# Mutating a minibinder against a bacterial hotdog fold thioesterase

The target was a bacterial hotdog fold thioesterase.

Target sequence: MTATDAPDGSTEGPGGSPFGNYIGVERYPSQADRTVARLVVEPHHLNPTGAIHGGVLISLADNTATAMANHANVEANEGRFMVGIDLHAVMLANQQGGEVRAEARVVRQGRRVTVIRTAVTGEGGRVLAEVTTTHIPA

Starting binder sequence: SSPAGIFIDEEGHIHILFGGADPDEVAEDLLEEIEAIEEEGDEEMADTLRLLKRTRRRKAAMAAALR

Predicted structure:
């Protein structure tokens, strides 16, 4: 039995949203310069060839980047939620199972616009995707 | 936010544009930030945001024309 079984916190669980929790995103608390999350690959994450669906990697990156953007702006925008307006992904590699991680960092933080770069890595630190997102206050 | 469009460019890069926000308000926010970046002399970042602003405007115009 774990303290993480909190149905009332499904929007605030380790994935930070109903969708994030549902796909298995586990975010770590944001640091000043980065936010990290992981996802343990399960059969429902795989395409018919046994590789991880690109959408899963993109979703992990987007979740992690949004957390980083919000963390970076909690003092600048009086805590307003930072919504993504654009996502640009370069899909570089894949793998069949295991664990994947995302590491998001601020590339630009202006008054209203924040740009985040997120690296998605897999086994041995192999870079699977590089994702750039742009966020504005809601 | 809901996706407003997904496309793959000539280099194979995936782009997702998110809807839900007022396109005019997004354009205004991007323009303000571009102007701030230009005053700081960061031309590479300014070019990046200019491309984003143009891409969103072109996709919005294409969606309107298809209606």

Every structure and binding outcome described here was predicted by computation, and none was measured.

1. Phe18Ser, in the binder's second strand, lowered computed binding. Phe18 had lain against target residues Gly84, Ile85, Asp86 and Leu87, with a backbone hydrogen bond to Ile85. The mutant could not be placed reliably on the target. Serine can make the same backbone bond, so the missing aromatic ring was the likely cause. The starting sequence remained the working design.

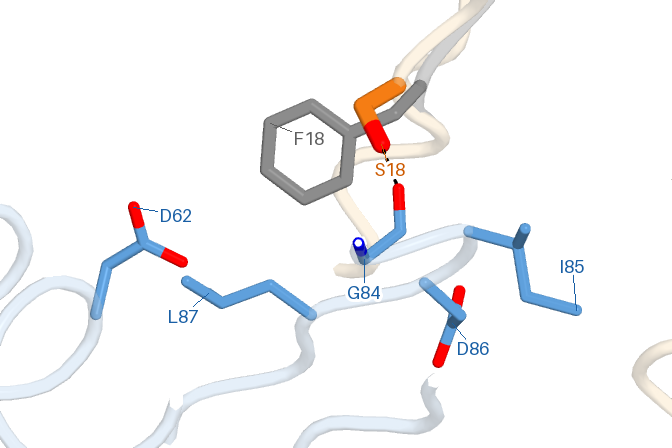
Phe18Ser near target Asp62 and Gly84 to Leu87, with the old side chain gray, the new one orange and target residues blue. These views use one predicted model apiece and draw its polar contacts as dashes; a bond that most other predictions lack is treated as absent in the text.

2. With Leu30Pro, predicted affinity fell sharply. Leu30, in the binder's first helix, had only grazed target Ile85 and Val113, yet the mutant had no dependable binding position. Proline lacks the amide hydrogen needed for helical hydrogen bonding and probably disturbed the helix itself.

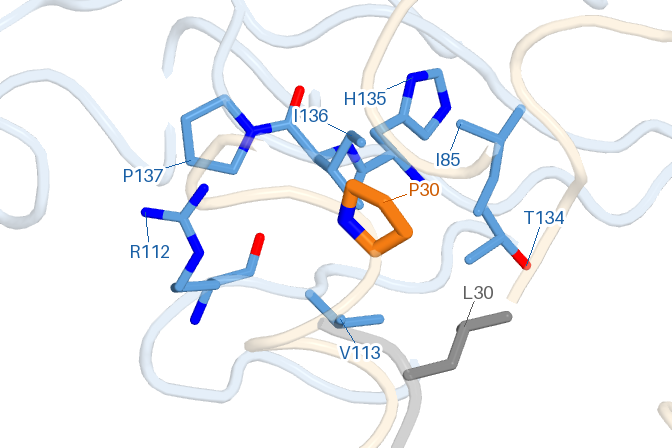
Leu30Pro, overlaid on the earlier pose, near target Ile85, Arg112, Val113 and Ile136.

3. Leu30Val with Glu32Ile left computed binding about level and was not kept. Val30 brushed target Ile85 and Val113 as leucine had, while Ile32 gave up the glutamate's salt bridge to target Arg111. That bridge therefore appeared dispensable, at least in this pairing.

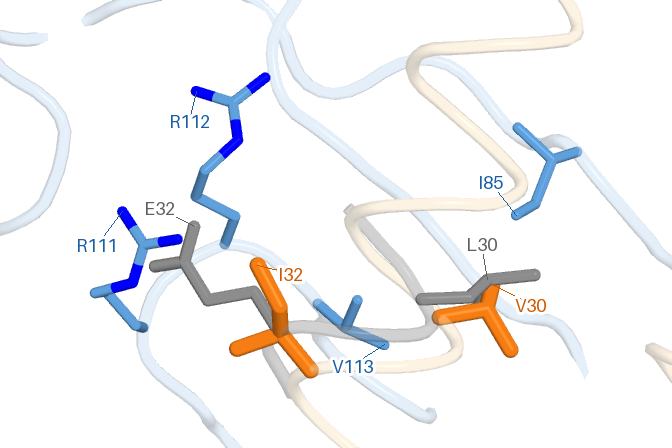
Leu30Val and Glu32Ile with target Ile85, Arg111, Arg112 and Val113.

4. The double mutant Ile16Lys, Phe18Leu was inferior by the score. Binder Ile16 had rested against target Leu87 and shared a backbone hydrogen bond with it, and the mutant's placement was uncertain. A charge in a nonpolar contact, the loss of the ring at position 18, or both could have been responsible.

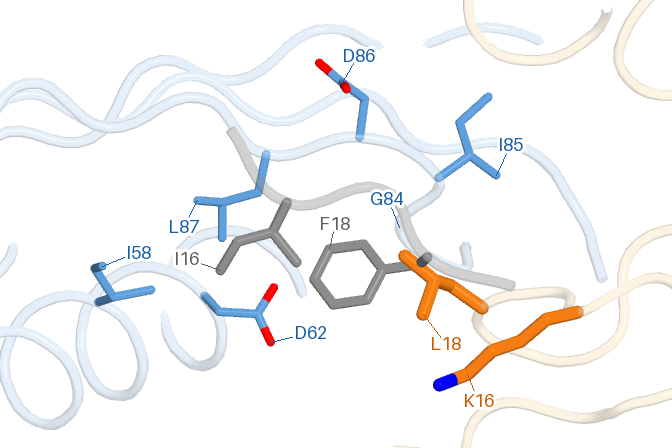
Ile16Lys and Phe18Leu with target Ile58, Asp62 and Gly84 to Leu87.

5. The modelled interface deteriorated with Asp29Leu and Glu40Tyr. Both acids belonged to the binder's first helix, where Asp29 had formed a salt bridge with target Arg112 and Glu40 with target Arg108. No trustworthy complex emerged. Lost charge pairing was a plausible cause, although the two mutations could not be judged separately.

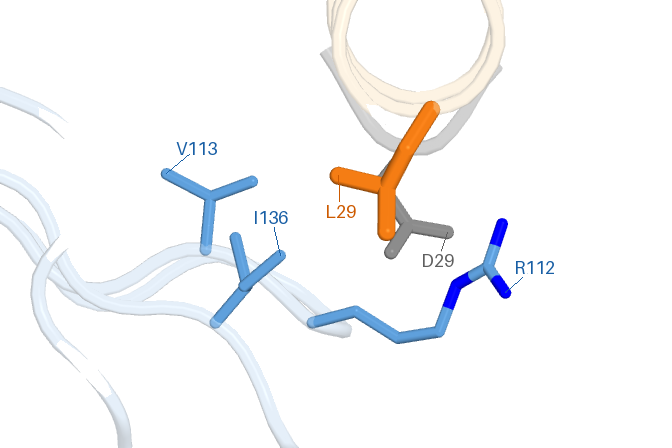
Asp29Leu with target Arg112, Val113 and Ile136.

6. Ile37Ala raised predicted affinity greatly. Ile37, in the binder's first helix, had pressed against target Arg108, which alanine scarcely reached. Meanwhile, binder Glu33 gained packing against that arginine, and binder Asp42 gained a salt bridge to it. Trimming the hydrophobic side chain probably let the arginine settle among these acids. This mutant became the working design.

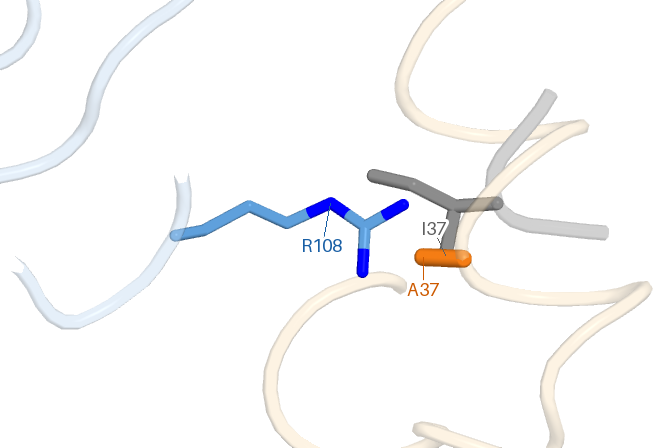
Ile37Ala beside target Arg108.

7. Computed binding went down steeply with Asp29Ile. Isoleucine stayed against target Arg112 and also reached target Ile136, but could not reproduce the aspartate's salt bridge to the arginine. The added nonpolar contact seemed a poor exchange for the charge pair.

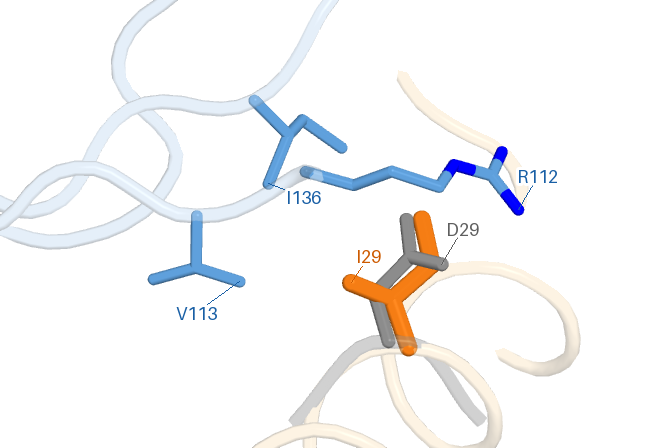
Asp29Ile with target Arg112, Val113 and Ile136.

8. Ile14Val combined with Ile16Arg was far inferior by the score. Binder Ile14 had nestled against target Ile58 and Met91, its backbone paired with target Ala89, while binder Ile16 had met target Leu87. The mutant found no reliable position. Valine offered less nonpolar surface, and arginine, like lysine earlier, put a charge at position 16; either could have unsettled the strand.

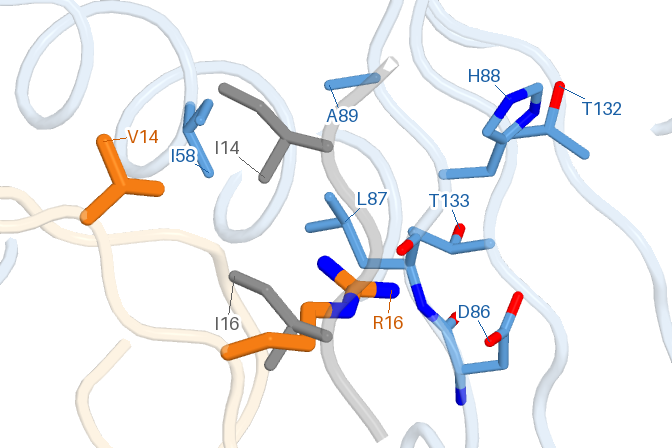
Ile14Val and Ile16Arg, overlaid on the earlier pose, near target Ile58 and Asp86 to Ala89.

9. With His15Asn and Ala21Met, the modelled interface improved. Binder His15 had leaned on target His88, whereas asparagine only skimmed that residue and neighboring Leu87. In a binder loop, Ala21 had hardly reached target Ile136, whereas methionine lay against target Val83 and Ile85. This new hydrophobic contact offered a possible explanation, but neither mutation was tested alone. Both joined Ile37Ala in the working design.

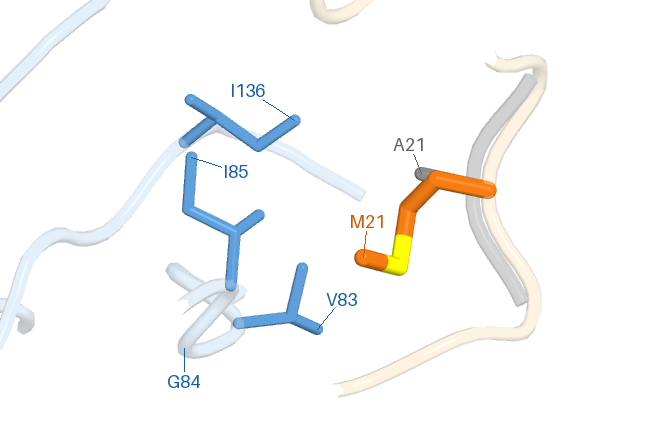
Ala21Met with target Val83, Gly84, Ile85 and Ile136.

10. Asp29Ile, repeated on the new working design, lowered predicted affinity. Again it touched target Arg112 and Ile136 without the salt bridge. Binder Glu32 picked up a bridge to that arginine, but binder Met21 lost its packing against target Val83, as did binder Glu33 against target Arg108. The substitute bridge apparently could not cover the losses.

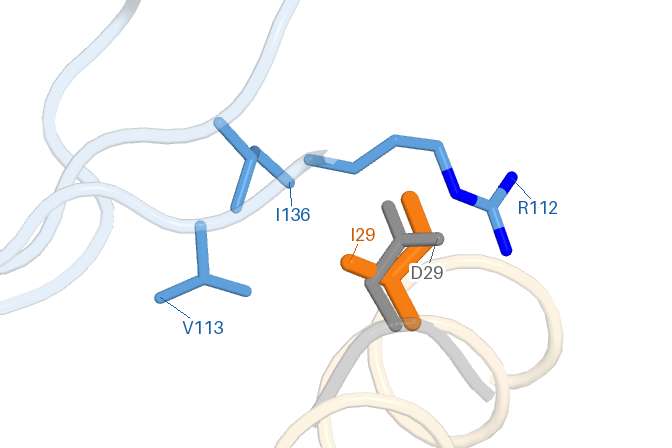
Asp29Ile beside target Arg112, Val113 and Ile136.

11. Glu39Ala made no appreciable difference to computed binding and was not adopted. Neither side chain held a lasting contact with the target, which suggested that an acid on the first helix mattered little without a partner.

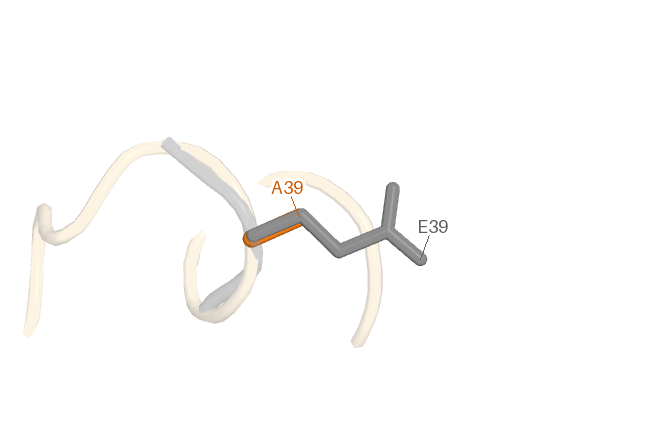
Glu39Ala, with no target residue close enough to draw.

12. The modelled interface deteriorated severely with Ile14Leu and Arg56Tyr. Leu14 retained the contact with target Ile58 and the backbone bond to target Ala89, but lost target Met91. Arg56, in the binder's second helix, had donated a hydrogen bond to the backbone of target Ile85, which tyrosine merely brushed. This mutant alone could not show which loss mattered.

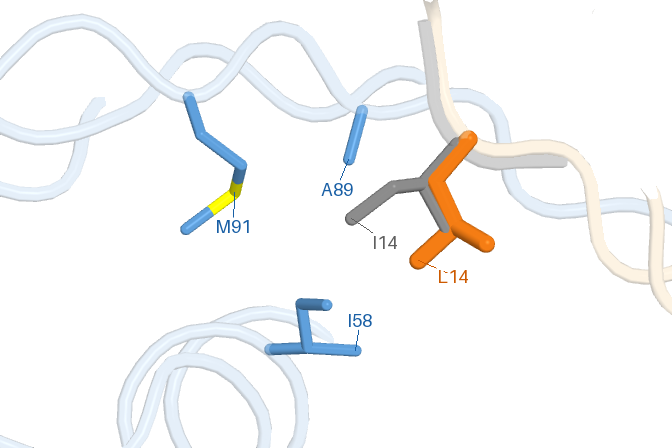
Ile14Leu with target Ile58, Ala89 and Met91.

13. Ile14Leu by itself left predicted affinity essentially unchanged and was not kept. Leucine again held target Ile58 and Ala89 without Met91, and binder Asp9 gained a hydrogen bond to target His88. Because leucine was tolerated, Arg56Tyr became the likely source of the preceding decline.

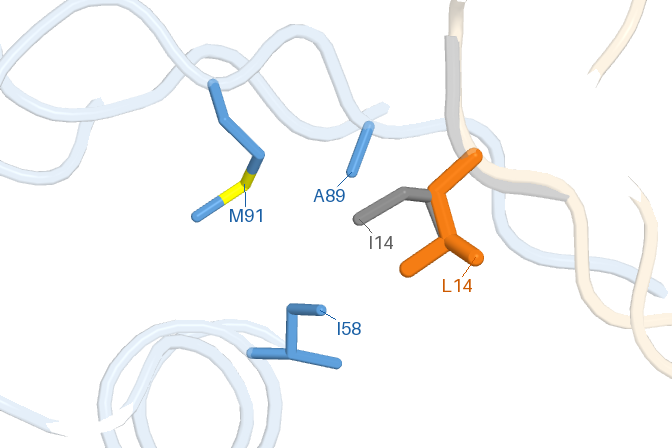
Ile14Leu beside target Ile58, Ala89 and Met91.

14. Leu51Thr was about equal by the score, and the working design stood. This position in the binder's second helix made no persistent target contact with either side chain, consistent with its tolerance of a smaller, more polar residue.

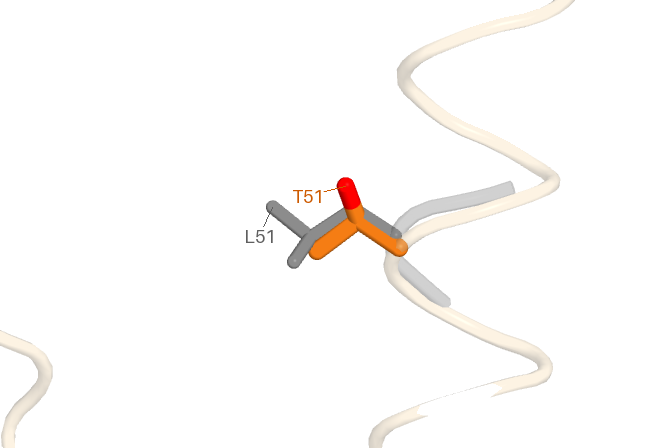
Leu51Thr, with no target residue near enough to show.

15. Phe18Leu on its own sent computed binding far down. Leucine preserved the backbone bond to target Ile85 and the packing against target Gly84 and Ile85, but no longer covered target Asp86 or Leu87. Binder Leu52 also lost its contact with target Ile85. Since both serine and leucine fell short, the position seemed to require the broad aromatic ring, with hydrophobicity alone being insufficient.

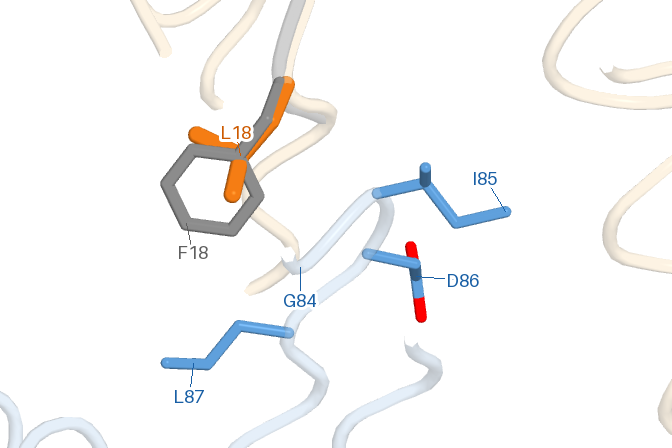
Phe18Leu with target Gly84, Ile85, Asp86 and Leu87.

16. Predicted affinity fell markedly with Glu40Arg. The glutamate's salt bridge to target Arg108 disappeared, and the new arginine found no stable partner. Binder Glu33 also let go of target Arg108, turning to target Gly110 and the backbone of target Arg111. Although binder Glu44 formed a replacement bridge to target Arg108, the charge reversal appeared to have disorganized the acidic cluster around it.

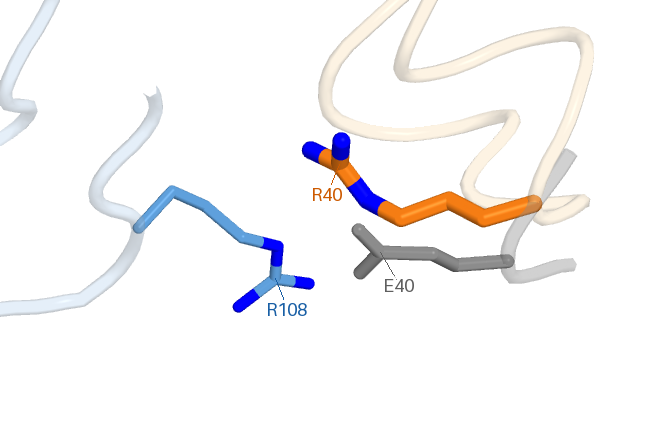
Glu40Arg beside target Arg108.

17. Arg56Leu proved greatly inferior by the score. The leucine side chain could not donate the arginine's hydrogen bond to the backbone of target Ile85, and no convincing complex was predicted. Together with the tyrosine mutant, this pointed to a need for a long hydrogen bond donor here.

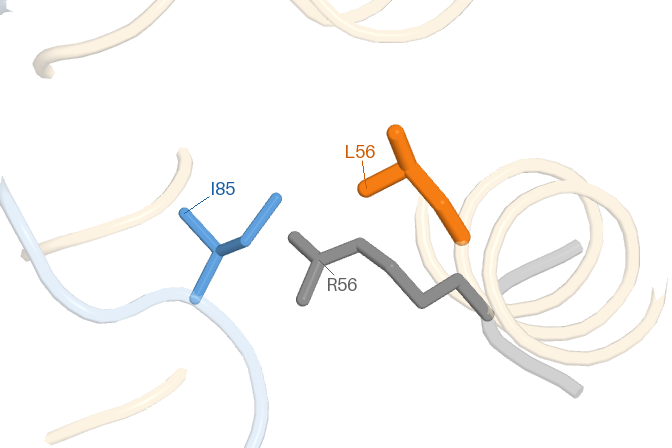
Arg56Leu beside target Ile85.

18. With Glu25Tyr, computed binding went down. Glu25, in the binder's first helix, had no regular target partner. Tyrosine lay against target Arg112 and Ile136 and formed hydrogen bonds to that arginine and the backbone of target Pro137. These added contacts did not explain the decline.

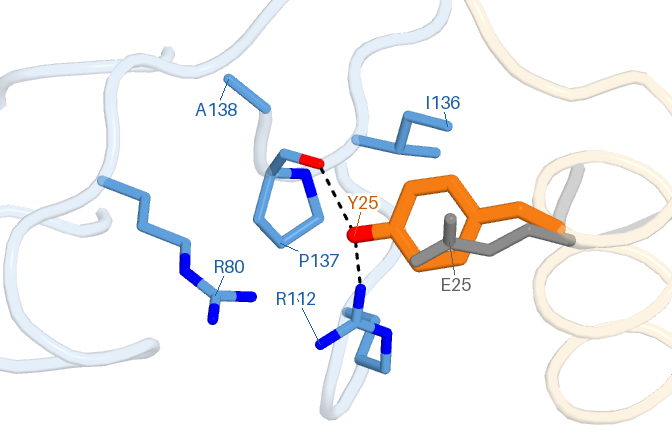
Glu25Tyr with target Arg80, Arg112, Ile136, Pro137 and Ala138.

19. Combining Ile14Leu with Glu39Ala left the modelled interface about as good as before. Leu14 kept target Ile58 and Ala89 but not Met91, and position 39 still had no lasting target contact. Two individually neutral mutations stayed neutral together, and neither was carried forward.

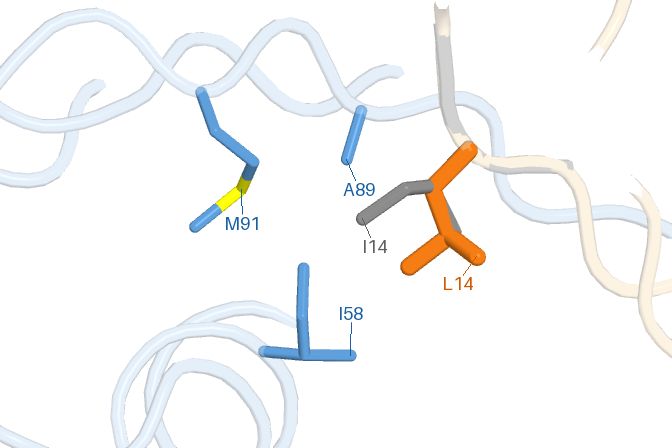
Ile14Leu near target Ile58, Ala89 and Met91.

The best design was mutant 9, carrying His15Asn, Ala21Met and Ile37Ala. It was far superior to the starting binder by the score, and its interface was predicted with confidence.

Final binder sequence: SSPAGIFIDEEGHINILFGGMDPDEVAEDLLEEIEAAEEEGDEEMADTLRLLKRTRRRKAAMAAALR

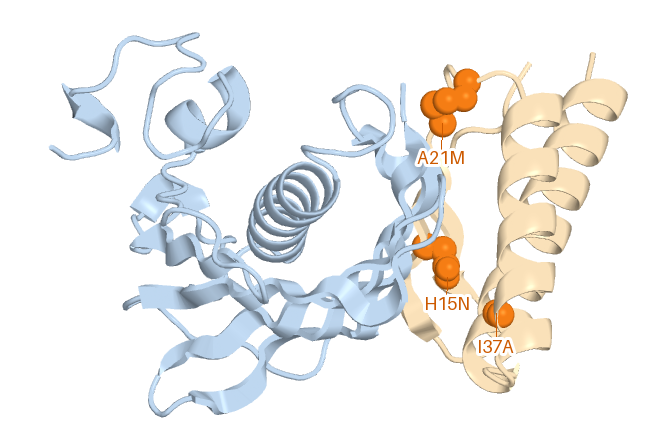
The final complex, with the target pale blue, the binder pale orange and the side chains changed by His15Asn, Ala21Met and Ile37Ala as orange spheres.

The predictions favored a binder strand paired with the target's, the backbones of binder residues 14, 16 and 18 bonding to target Ala89, Leu87 and Ile85. Position 18 called for phenylalanine, position 14 accepted isoleucine or leucine, and position 16 was probably best kept nonpolar, though charges there were tried only in double mutants. Around this strand, binder His13 met target His88 and Val90, binder Met21 and Leu52 supplied hydrophobic contact near target Ile85, and binder Arg56 bonded to that residue's backbone.

The predictions also favored acids facing the target's arginines: binder Asp29 for target Arg112, and binder Glu33, Glu40 and Asp42 for target Arg108, with binder Met45 alongside and a small residue at position 37 to leave room. They argued against removing the charge at 29, reversing it at 40, shrinking Phe18, replacing Arg56 with leucine or tyrosine, and introducing proline at 30 or tyrosine at 25.